# Side-chain replacements in a minibinder against a cyanobacterial nucleotidyltransferase family protein

Target, a nucleotidyltransferase family protein from Cyanobacteriota: MEASAQSLAHRDKVLAQLSQLKRTLAEQYAVDQIGIFGSVARGNVHAESDIDVVVHMQPDMLKRACLKAELETIFGCPVDVVRYWDGMNPYLKRRIDLEAVYV

Starting design, a 93-residue minibinder: SKKKLKKKLKKSVKFLEKLKKGIEDEYGAEALSALLAFIDEALDEFKKYIKNIKDVEYIAISIEVALDELAEKIKKSGVNSKYRKKVIDFMNQ

Folding the sequences together gives this model.
């Protein structure tokens, strides 16, 4: 599916919002890097789609869940937060390596 | 107590390992990569907690939150409902 101007505008808006939040999220959740991947990052969907977020952080499922909930409130749509680490599923790791856009 | 929590962590690790194998055997490792990645992250974290329990309440809440999210991800993935039932049953014991 080809990216549309509407989908790319949505992606750019999500990236801008994450960029504005980056310092706060780093301080509150100890996140070293944050980006998006999946259909929003590719420009294939618009505002109602799930946002796939990748984070580099120490393992902490509670902090990750809190971050997910906060981002869902901010973006007004479902958010999946995936922690990037060496032992993660190799298919997902490759997909993130190819697609991720970090802020 | 640390002893009670450590027992629950060990049971959770065994449960997640069995669940992962069941899902992988039925669907393969690629098709459900996000779901399997979540299970692997939980396994890694719980195994680390077993080695060093610093905050009993925080870890206990983390287990519950992880299992709740796992049940949600299984539901969204559209896989056989037995896997979500297994998670719910485990949470209720």
């Amino acid at each position: 599916m080809e990216a549309s101007a509407q989908s790319l505008a949505h992606r750019d808006k999500v990236l801008a919002q994450l960029s504005q939040l980056k310092r706060t999220l780093a301080e509150q959740y100890a996140v070293d890097q944050i980006g998006i991947f999946g259909s929003v990052a590719r420009g294939n969907v618009h505002a109602e789609s799930d946002i796939d977020v990748v984070v580099h952080m120490q393992p902490d499922m509670l902090k990750r869940a809190c971050l997910k909930a906060e981002l869902e409130t901010i973006f007004g749509c479902p958010v999946d937060v995936v922690r990037y680490w060496d032992g993660m599923n190799p298919y997902l790791k490759r997909r993130i390596d190819l697609e991720a856009v970090y802020v | 107590s640390k002893k009670k929590l450590k027992k629950k962590l060990k049971k959770s690790v065994k449960f997640l390992e069995k669940l992962k194998k069941g899902i992988e055997d039925e669907y393969g490792a690629e098709a459900l990569s996000a779901l399997l990645a979540f299970i692997d992250e939980a396994l890694d974290e719980f195994k680390k907690y077993i080695k060093n329990i610093k905050d009993v309440e925080y870890i206990a809440i983390s287990i519950e939150v992880a299992l709740d999210e796992l049940a949600e991800k299984i539901k969204k993935s559209g896989v056989n409902s037995k896997y979500r039932k297994k998670v719910i049953d485990f949470m209720n014991q």

The target site included a loop and helix running from Pro59 to Lys68, where nonpolar Met61 and Leu62 sat among the charges of Asp60, Lys63 and Arg64. It continued across the strand residues Asp80 and Arg83 and a loop carrying Trp85 and Asn89, and reached helical Tyr91 and Leu92. The binder faced it with helix 2, helix 3 and the loop before helix 2.

Each step made one or two replacements in the baseline, the best binder design up to that point. Every structure and binding outcome here came from computation rather than experiment.

## Step 1: p.Asp40Ile and p.Asp44Met

Both replacements lay in binder helix 2, where Asp40 grazed target Trp85 and Asp44 rested against it. The predicted interface was likely worse than that of the baseline, and both aspartates stayed.

Met44 still lay against the target tryptophan, while Ile40 found no lasting partner. Giving up two acids for no new nonpolar contact may have been the cost, though the two effects could not be separated.

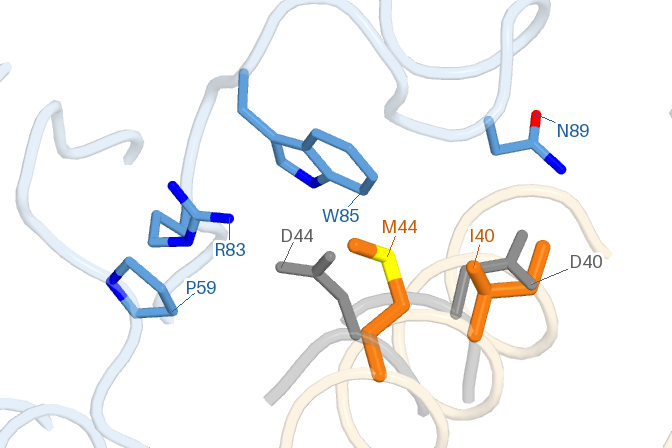
p.Asp40Ile and p.Asp44Met near target Pro59, Arg83, Trp85 and Asn89, with old side chains gray, new ones orange and target residues blue. Each close-up shows one of several predicted models, with close polar atoms joined by dashes; the discussion ignores those that don't recur across predictions.

## Step 2: p.Lys48Leu and p.Glu69Arg

Binder Lys48 in helix 2 only just reached target Pro59, and Glu69 in helix 3 leaned on target Lys68. In summary, the pair was predicted to be a neutral change, and it was not kept.

Leu48 settled against target Pro59, and Arg69 formed a salt bridge with target Asp80. Binder Ala37 gained contact with target Leu92, and binder Glu41 took over from Phe38 at target Arg64. The gains and losses may have cancelled.

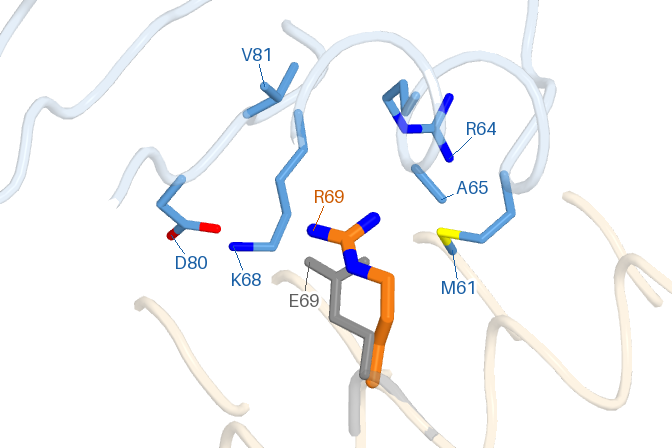
p.Glu69Arg with target Arg64, Lys68 and Asp80.

## Step 3: p.Glu30Leu

Glu30, in the binder loop before helix 2, lay against target Tyr91. In predicted binding of p.Glu30Leu versus the baseline, the advantage went to the baseline.

Leucine touched the same ring and nothing more. A loop position like this is probably partly exposed to water, which could suit a charged side chain better.

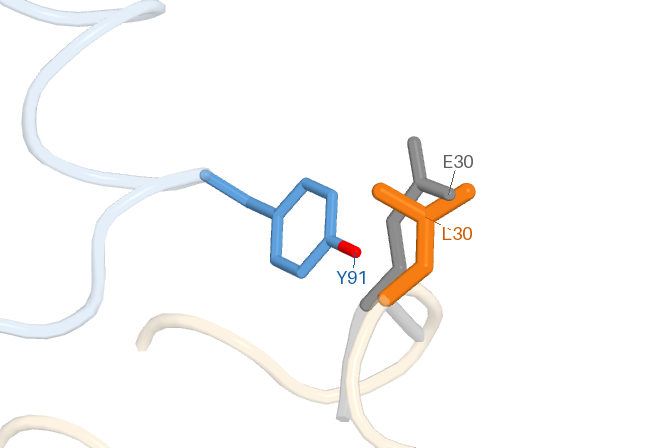
p.Glu30Leu beside target Tyr91.

## Step 4: p.Ala66Phe

Ala66 in binder helix 3 touched target Met61. The computed outcome of p.Ala66Phe was no real change in binding, so alanine remained.

Phe66 kept that contact, but the surroundings shifted: binder Ala42 and Phe46 met target Met61, while binder Phe38 and Glu41 left it. The ring seemed to rearrange the packing around the methionine without improving it.

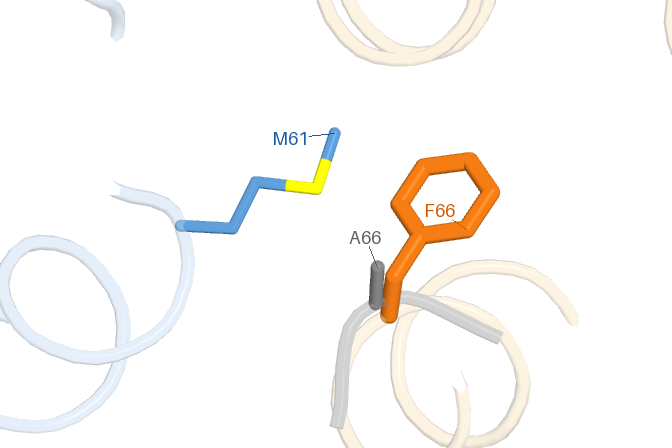
p.Ala66Phe beside target Met61.

## Step 5: p.Glu30Phe

Binder Glu30, the loop residue against target Tyr91, was exchanged for an aromatic ring. On a quick reading of the prediction, p.Glu30Phe seemed to hurt binding, and it was dropped.

Phe30 also lay against the tyrosine, so the contacts did not explain the loss. Taken with the leucine result, it suggested that this position preferred glutamate's charge or polarity to a hydrophobic surface.

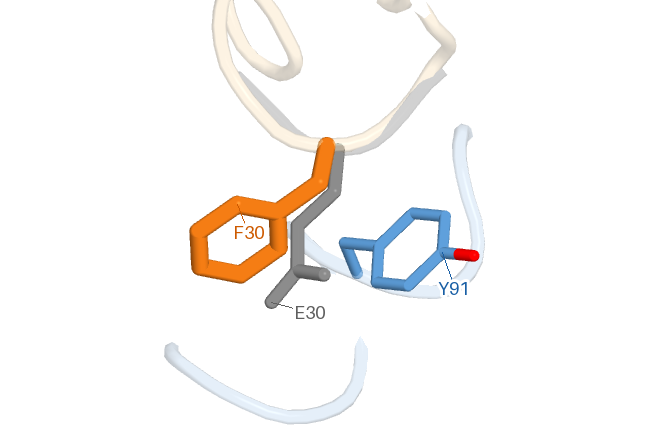
p.Glu30Phe beside target Tyr91.

## Step 6: p.Lys48Phe

Lys48 in binder helix 2 had only a glancing contact with target Pro59. The modelled interface for p.Lys48Phe was likely equal to that of the baseline, which was retained.

Phe48 made no persistent contact. Binder Glu69 lost its packing with target Lys68, and binder Lys73 drew near the like charge of target Arg64. With leucine also tolerated in step 2, position 48 appeared to matter little.

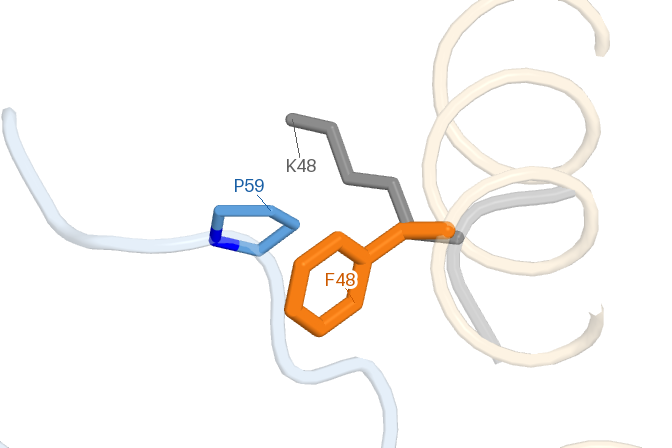
p.Lys48Phe with target Pro59.

## Step 7: p.Asp40Arg

This replacement reversed the charge of Asp40, which brushed target Trp85 from binder helix 2. Overall, it was a predicted setback and was not carried forward.

Arg40 made a hydrogen bond to the backbone of target Gly87. That bond may not have paid for ordering a long side chain, or for adding positive charge to a helix that faced target Arg83.

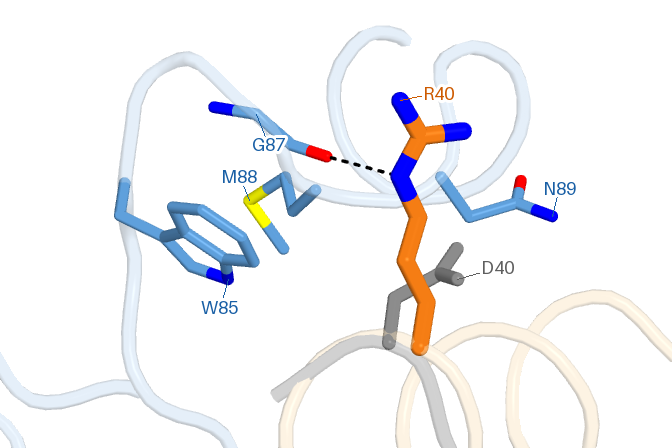
p.Asp40Arg with target Trp85, Gly87, Met88 and Asn89.

## Step 8: p.Glu41Gln

Glu41 in binder helix 2 lay against target Met61 and Arg83 and formed a salt bridge with the arginine. Between p.Glu41Gln and the baseline, the predicted advantage went to the variant, which became the new baseline.

Gln41 kept both packing contacts without the salt bridge. Possibly glutamate held its charge too near the nonpolar methionine, where a neutral amide of the same length would shed water more easily.

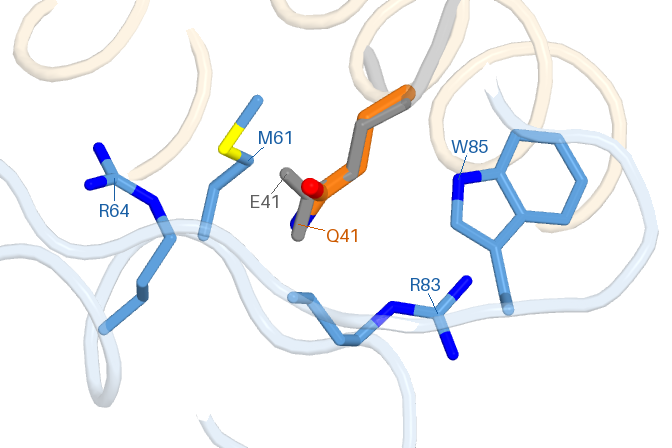
p.Glu41Gln among target Met61, Arg64, Arg83 and Trp85.

## Step 9: p.Ser62Phe

Ser62 in binder helix 3 made faint contact with target Leu62. The outcome of p.Ser62Phe was a large loss of predicted binding, and serine stayed.

Phe62 reached target Met61, as did binder Ala42, and binder Glu72 paired with target Lys68. However, binder Tyr58 lost its packing against target Asp60. The bulky ring may have disturbed the seating of helix 3, outweighing the added contacts.

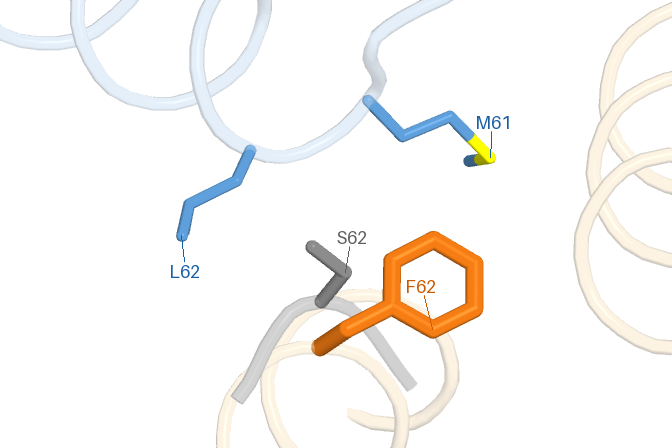
p.Ser62Phe with target Met61 and Leu62.

## Step 10: p.Asp44His and p.Tyr58Arg

Asp44 in binder helix 2 rested on target Trp85. Tyr58 in binder helix 3 covered target Asp60 and Leu62 and hydrogen-bonded to the aspartate. The computed interface for the pair was likely far worse than that of the baseline, and neither was kept.

His44 touched target Pro59 and Trp85, while Arg58 formed a salt bridge with target Asp60 and still met Leu62. These contacts did not account for so large a drop. Losing the acid at 44, the ring at 58, or both could have been responsible.

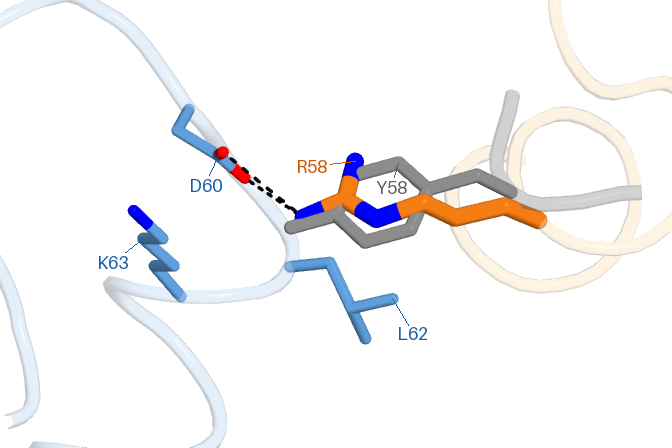
p.Tyr58Arg with target Asp60, Leu62 and Lys63.

## Step 11: p.Glu45Ala and p.Tyr49Asn

In binder helix 2, Glu45 lay across target Pro59, Asp60 and Met61, hydrogen-bonding to the backbone of the last two, while Tyr49 skimmed target Met61. In sum, the pair was a predicted improvement, and both entered the baseline.

Ala45 kept contact with target Pro59 and Met61, and Asn49 had no stable partner. Binder Ala42 now met target Met61, and binder Asp44 reached target Pro59 and formed a salt bridge with Arg83. Removing a long acid, which in the starting design lay near target Asp60, may have let the helix settle closer, but neither replacement was tested alone.

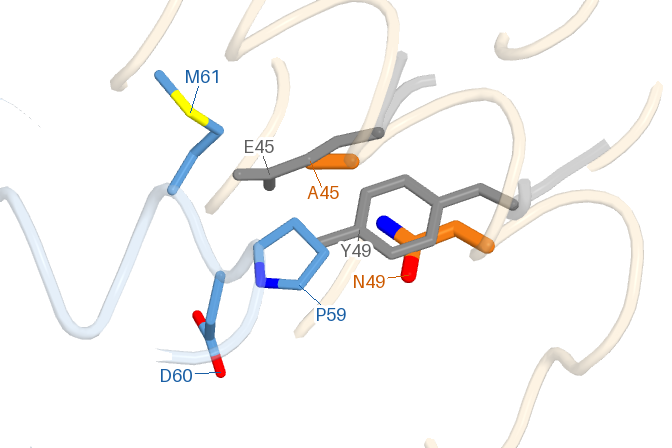
p.Glu45Ala and p.Tyr49Asn with target Pro59, Asp60 and Met61.

## Step 12: p.Ala29Tyr

Ala29 in the binder loop lightly touched target Asn89 and Tyr91. Set against p.Ala29Tyr, the baseline held the advantage in predicted binding and was retained.

Tyr29 lay against target Tyr91, so it made more contact yet fared worse. A large ring may have been awkward to accommodate in this loop.

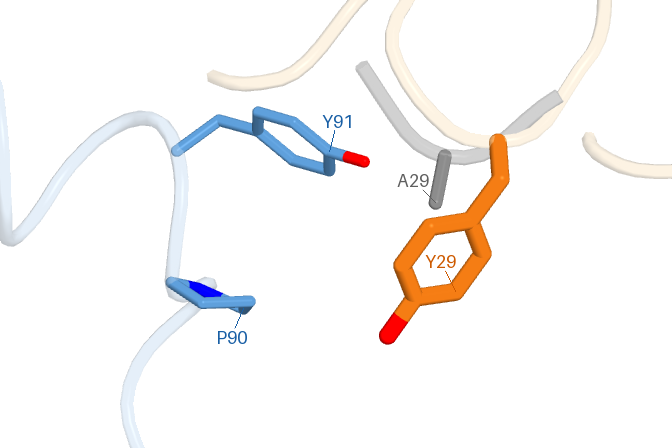
p.Ala29Tyr with target Pro90 and Tyr91.

## Step 13: p.Ser33His

Ser33 in binder helix 2 was at the fringe of target Asn89, Tyr91 and Leu92. The modelled outcome of p.Ser33His was no real change in binding, and serine was kept.

His33 lay against target Tyr91, Leu92 and Arg95 and hydrogen-bonded to the arginine. Binder Ala37 reached target Asn89, but binder Asp44 left target Pro59. Gains at one end of the helix may have been offset farther along it.

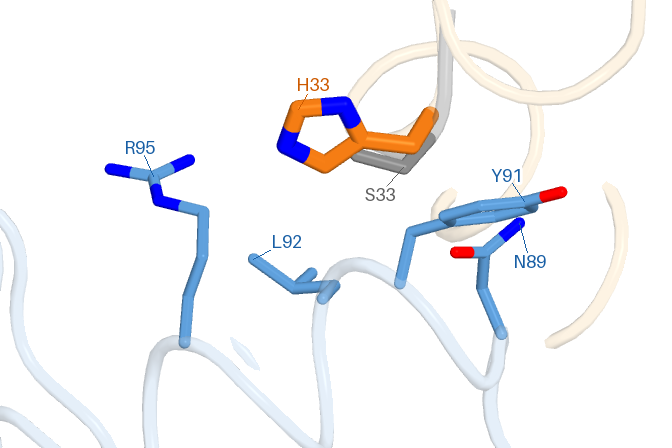
p.Ser33His with target Asn89, Tyr91, Leu92 and Arg95.

## Step 14: p.Gln41Asp

Gln41 in binder helix 2 touched target Met61 and Arg83 and by now hydrogen-bonded to the arginine's backbone. At a glance, p.Gln41Asp seemed to help predicted binding, and the variant became the baseline.

Asp41 kept both packing contacts and restored the salt bridge to target Arg83. Binder Asp40 gained a hydrogen bond to the backbone of target Asn89, and binder Lys48 no longer sat near the like charge of target Arg83. Since glutamine had beaten glutamate, charge alone was an unlikely explanation. The shorter acid probably placed its charge better, perhaps helped by the changes of step 11.

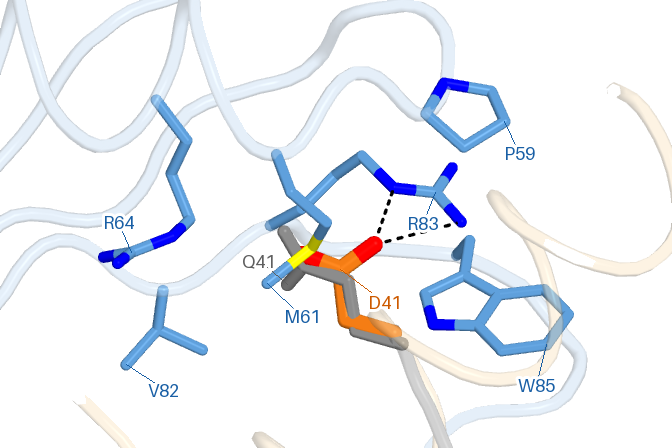
p.Gln41Asp among target Met61, Arg64, Arg83 and Trp85.

## Step 15: p.Ala29Pro and p.Ala42Val

Binder loop residue Ala29 now rested on target Tyr91 and hydrogen-bonded through its backbone to target Asn89. Ala42 in binder helix 2 touched target Met61. The predicted interface for the pair was likely equal to that of the baseline, so both alanines stayed.

Pro29 and Val42 reproduced those contacts, although binder Ser62 slipped off target Leu62. These compact side chains apparently fitted without adding anything.

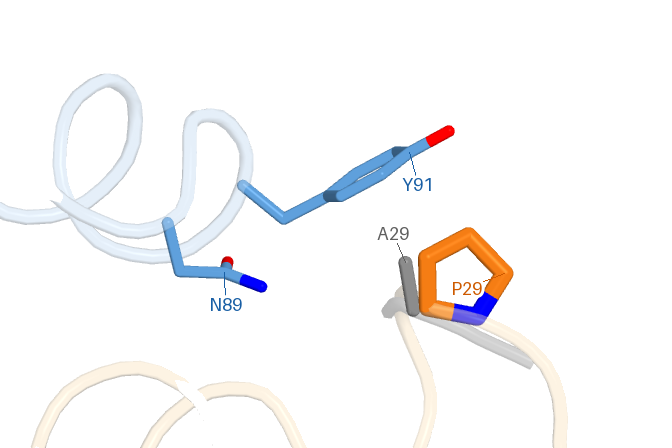
p.Ala29Pro with target Asn89 and Tyr91.

## Step 16: p.Tyr58His

Tyr58 in binder helix 3 lay over target Asp60 and Leu62, with a hydrogen bond to the aspartate. In short, p.Tyr58His was computed to be a neutral change and was not adopted.

His58 made the same contacts, and binder Ser62 traded packing against target Leu62 for a hydrogen bond to its backbone. Either ring could donate a hydrogen bond, which may have made them interchangeable.

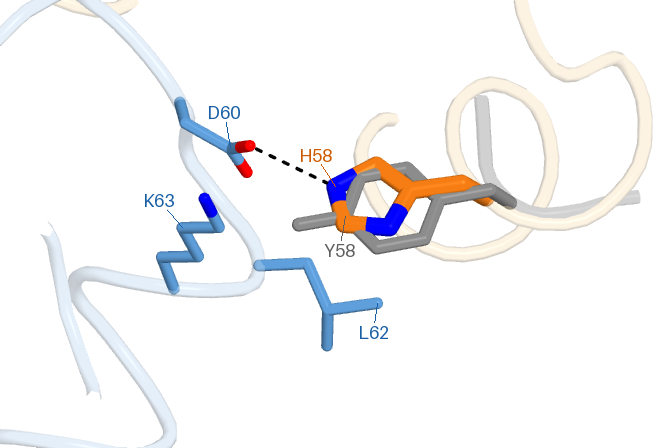
p.Tyr58His with target Asp60, Leu62 and Lys63.

## Step 17: p.Ser33Phe and p.Asp40His

In binder helix 2, Ser33 touched target Leu92, and Asp40 hydrogen-bonded to the backbone of target Asn89. On a quick look, the pair seemed to hurt predicted binding severely, and the baseline stood.

The variant could not be placed reliably on the target, so its contacts were unknown. The loss fitted the earlier setbacks on removing binder Asp40, but Phe33 could also have contributed.

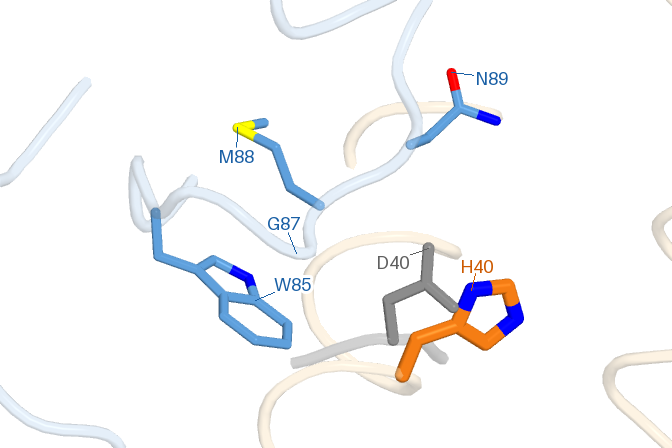
p.Asp40His, with the variant laid onto the earlier design's pose, near target Trp85, Gly87, Met88 and Asn89.

## The final design

Best design overall: SKKKLKKKLKKSVKFLEKLKKGIEDEYGAEALSALLAFIDDALDAFKKNIKNIKDVEYIAISIEVALDELAEKIKKSGVNSKYRKKVIDFMNQ

It came from step 14 and differed from the start by p.Glu41Asp, p.Glu45Ala and p.Tyr49Asn. Its predicted binding was far better than that of the start, and its interface was modelled with confidence.

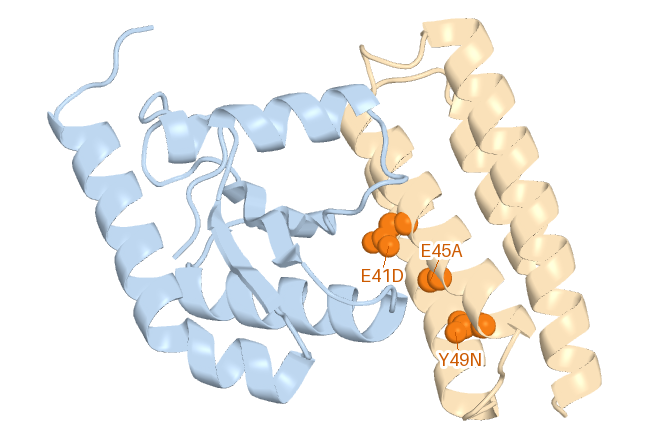
The whole final complex, with the target pale blue, the binder pale orange and the side chains that differ from the start as orange spheres.

## What the target wanted from a binder

The predictions favored short acids along binder helix 2: Asp41 and Asp44 paired with target Arg83, and Asp40 bonded to the backbone of target Asn89. They also favored a nonpolar seat for target Met61, made of binder Phe38, Ala42, Ala45 and Ala66, with no benefit seen from more bulk at 42 or 66. The small residue at 45 was tested only together with Asn49.

On binder helix 3, a hydrogen-bonding ring at 58, tyrosine or histidine, suited target Asp60 and Leu62. Binder Ile61 and Ser62 also covered that leucine, while binder Glu69 and Lys73 paired with target Arg64 and Asp80, respectively.

The predictions disfavored phenylalanine at binder position 62, tyrosine at 29, and leucine or phenylalanine at 30. Every variant lacking binder Asp40 or Asp44 also fared worse, though only p.Asp40Arg isolated such a change. Across this site, they favored compact side chains with well-placed charges over larger ones that simply touched more of the target.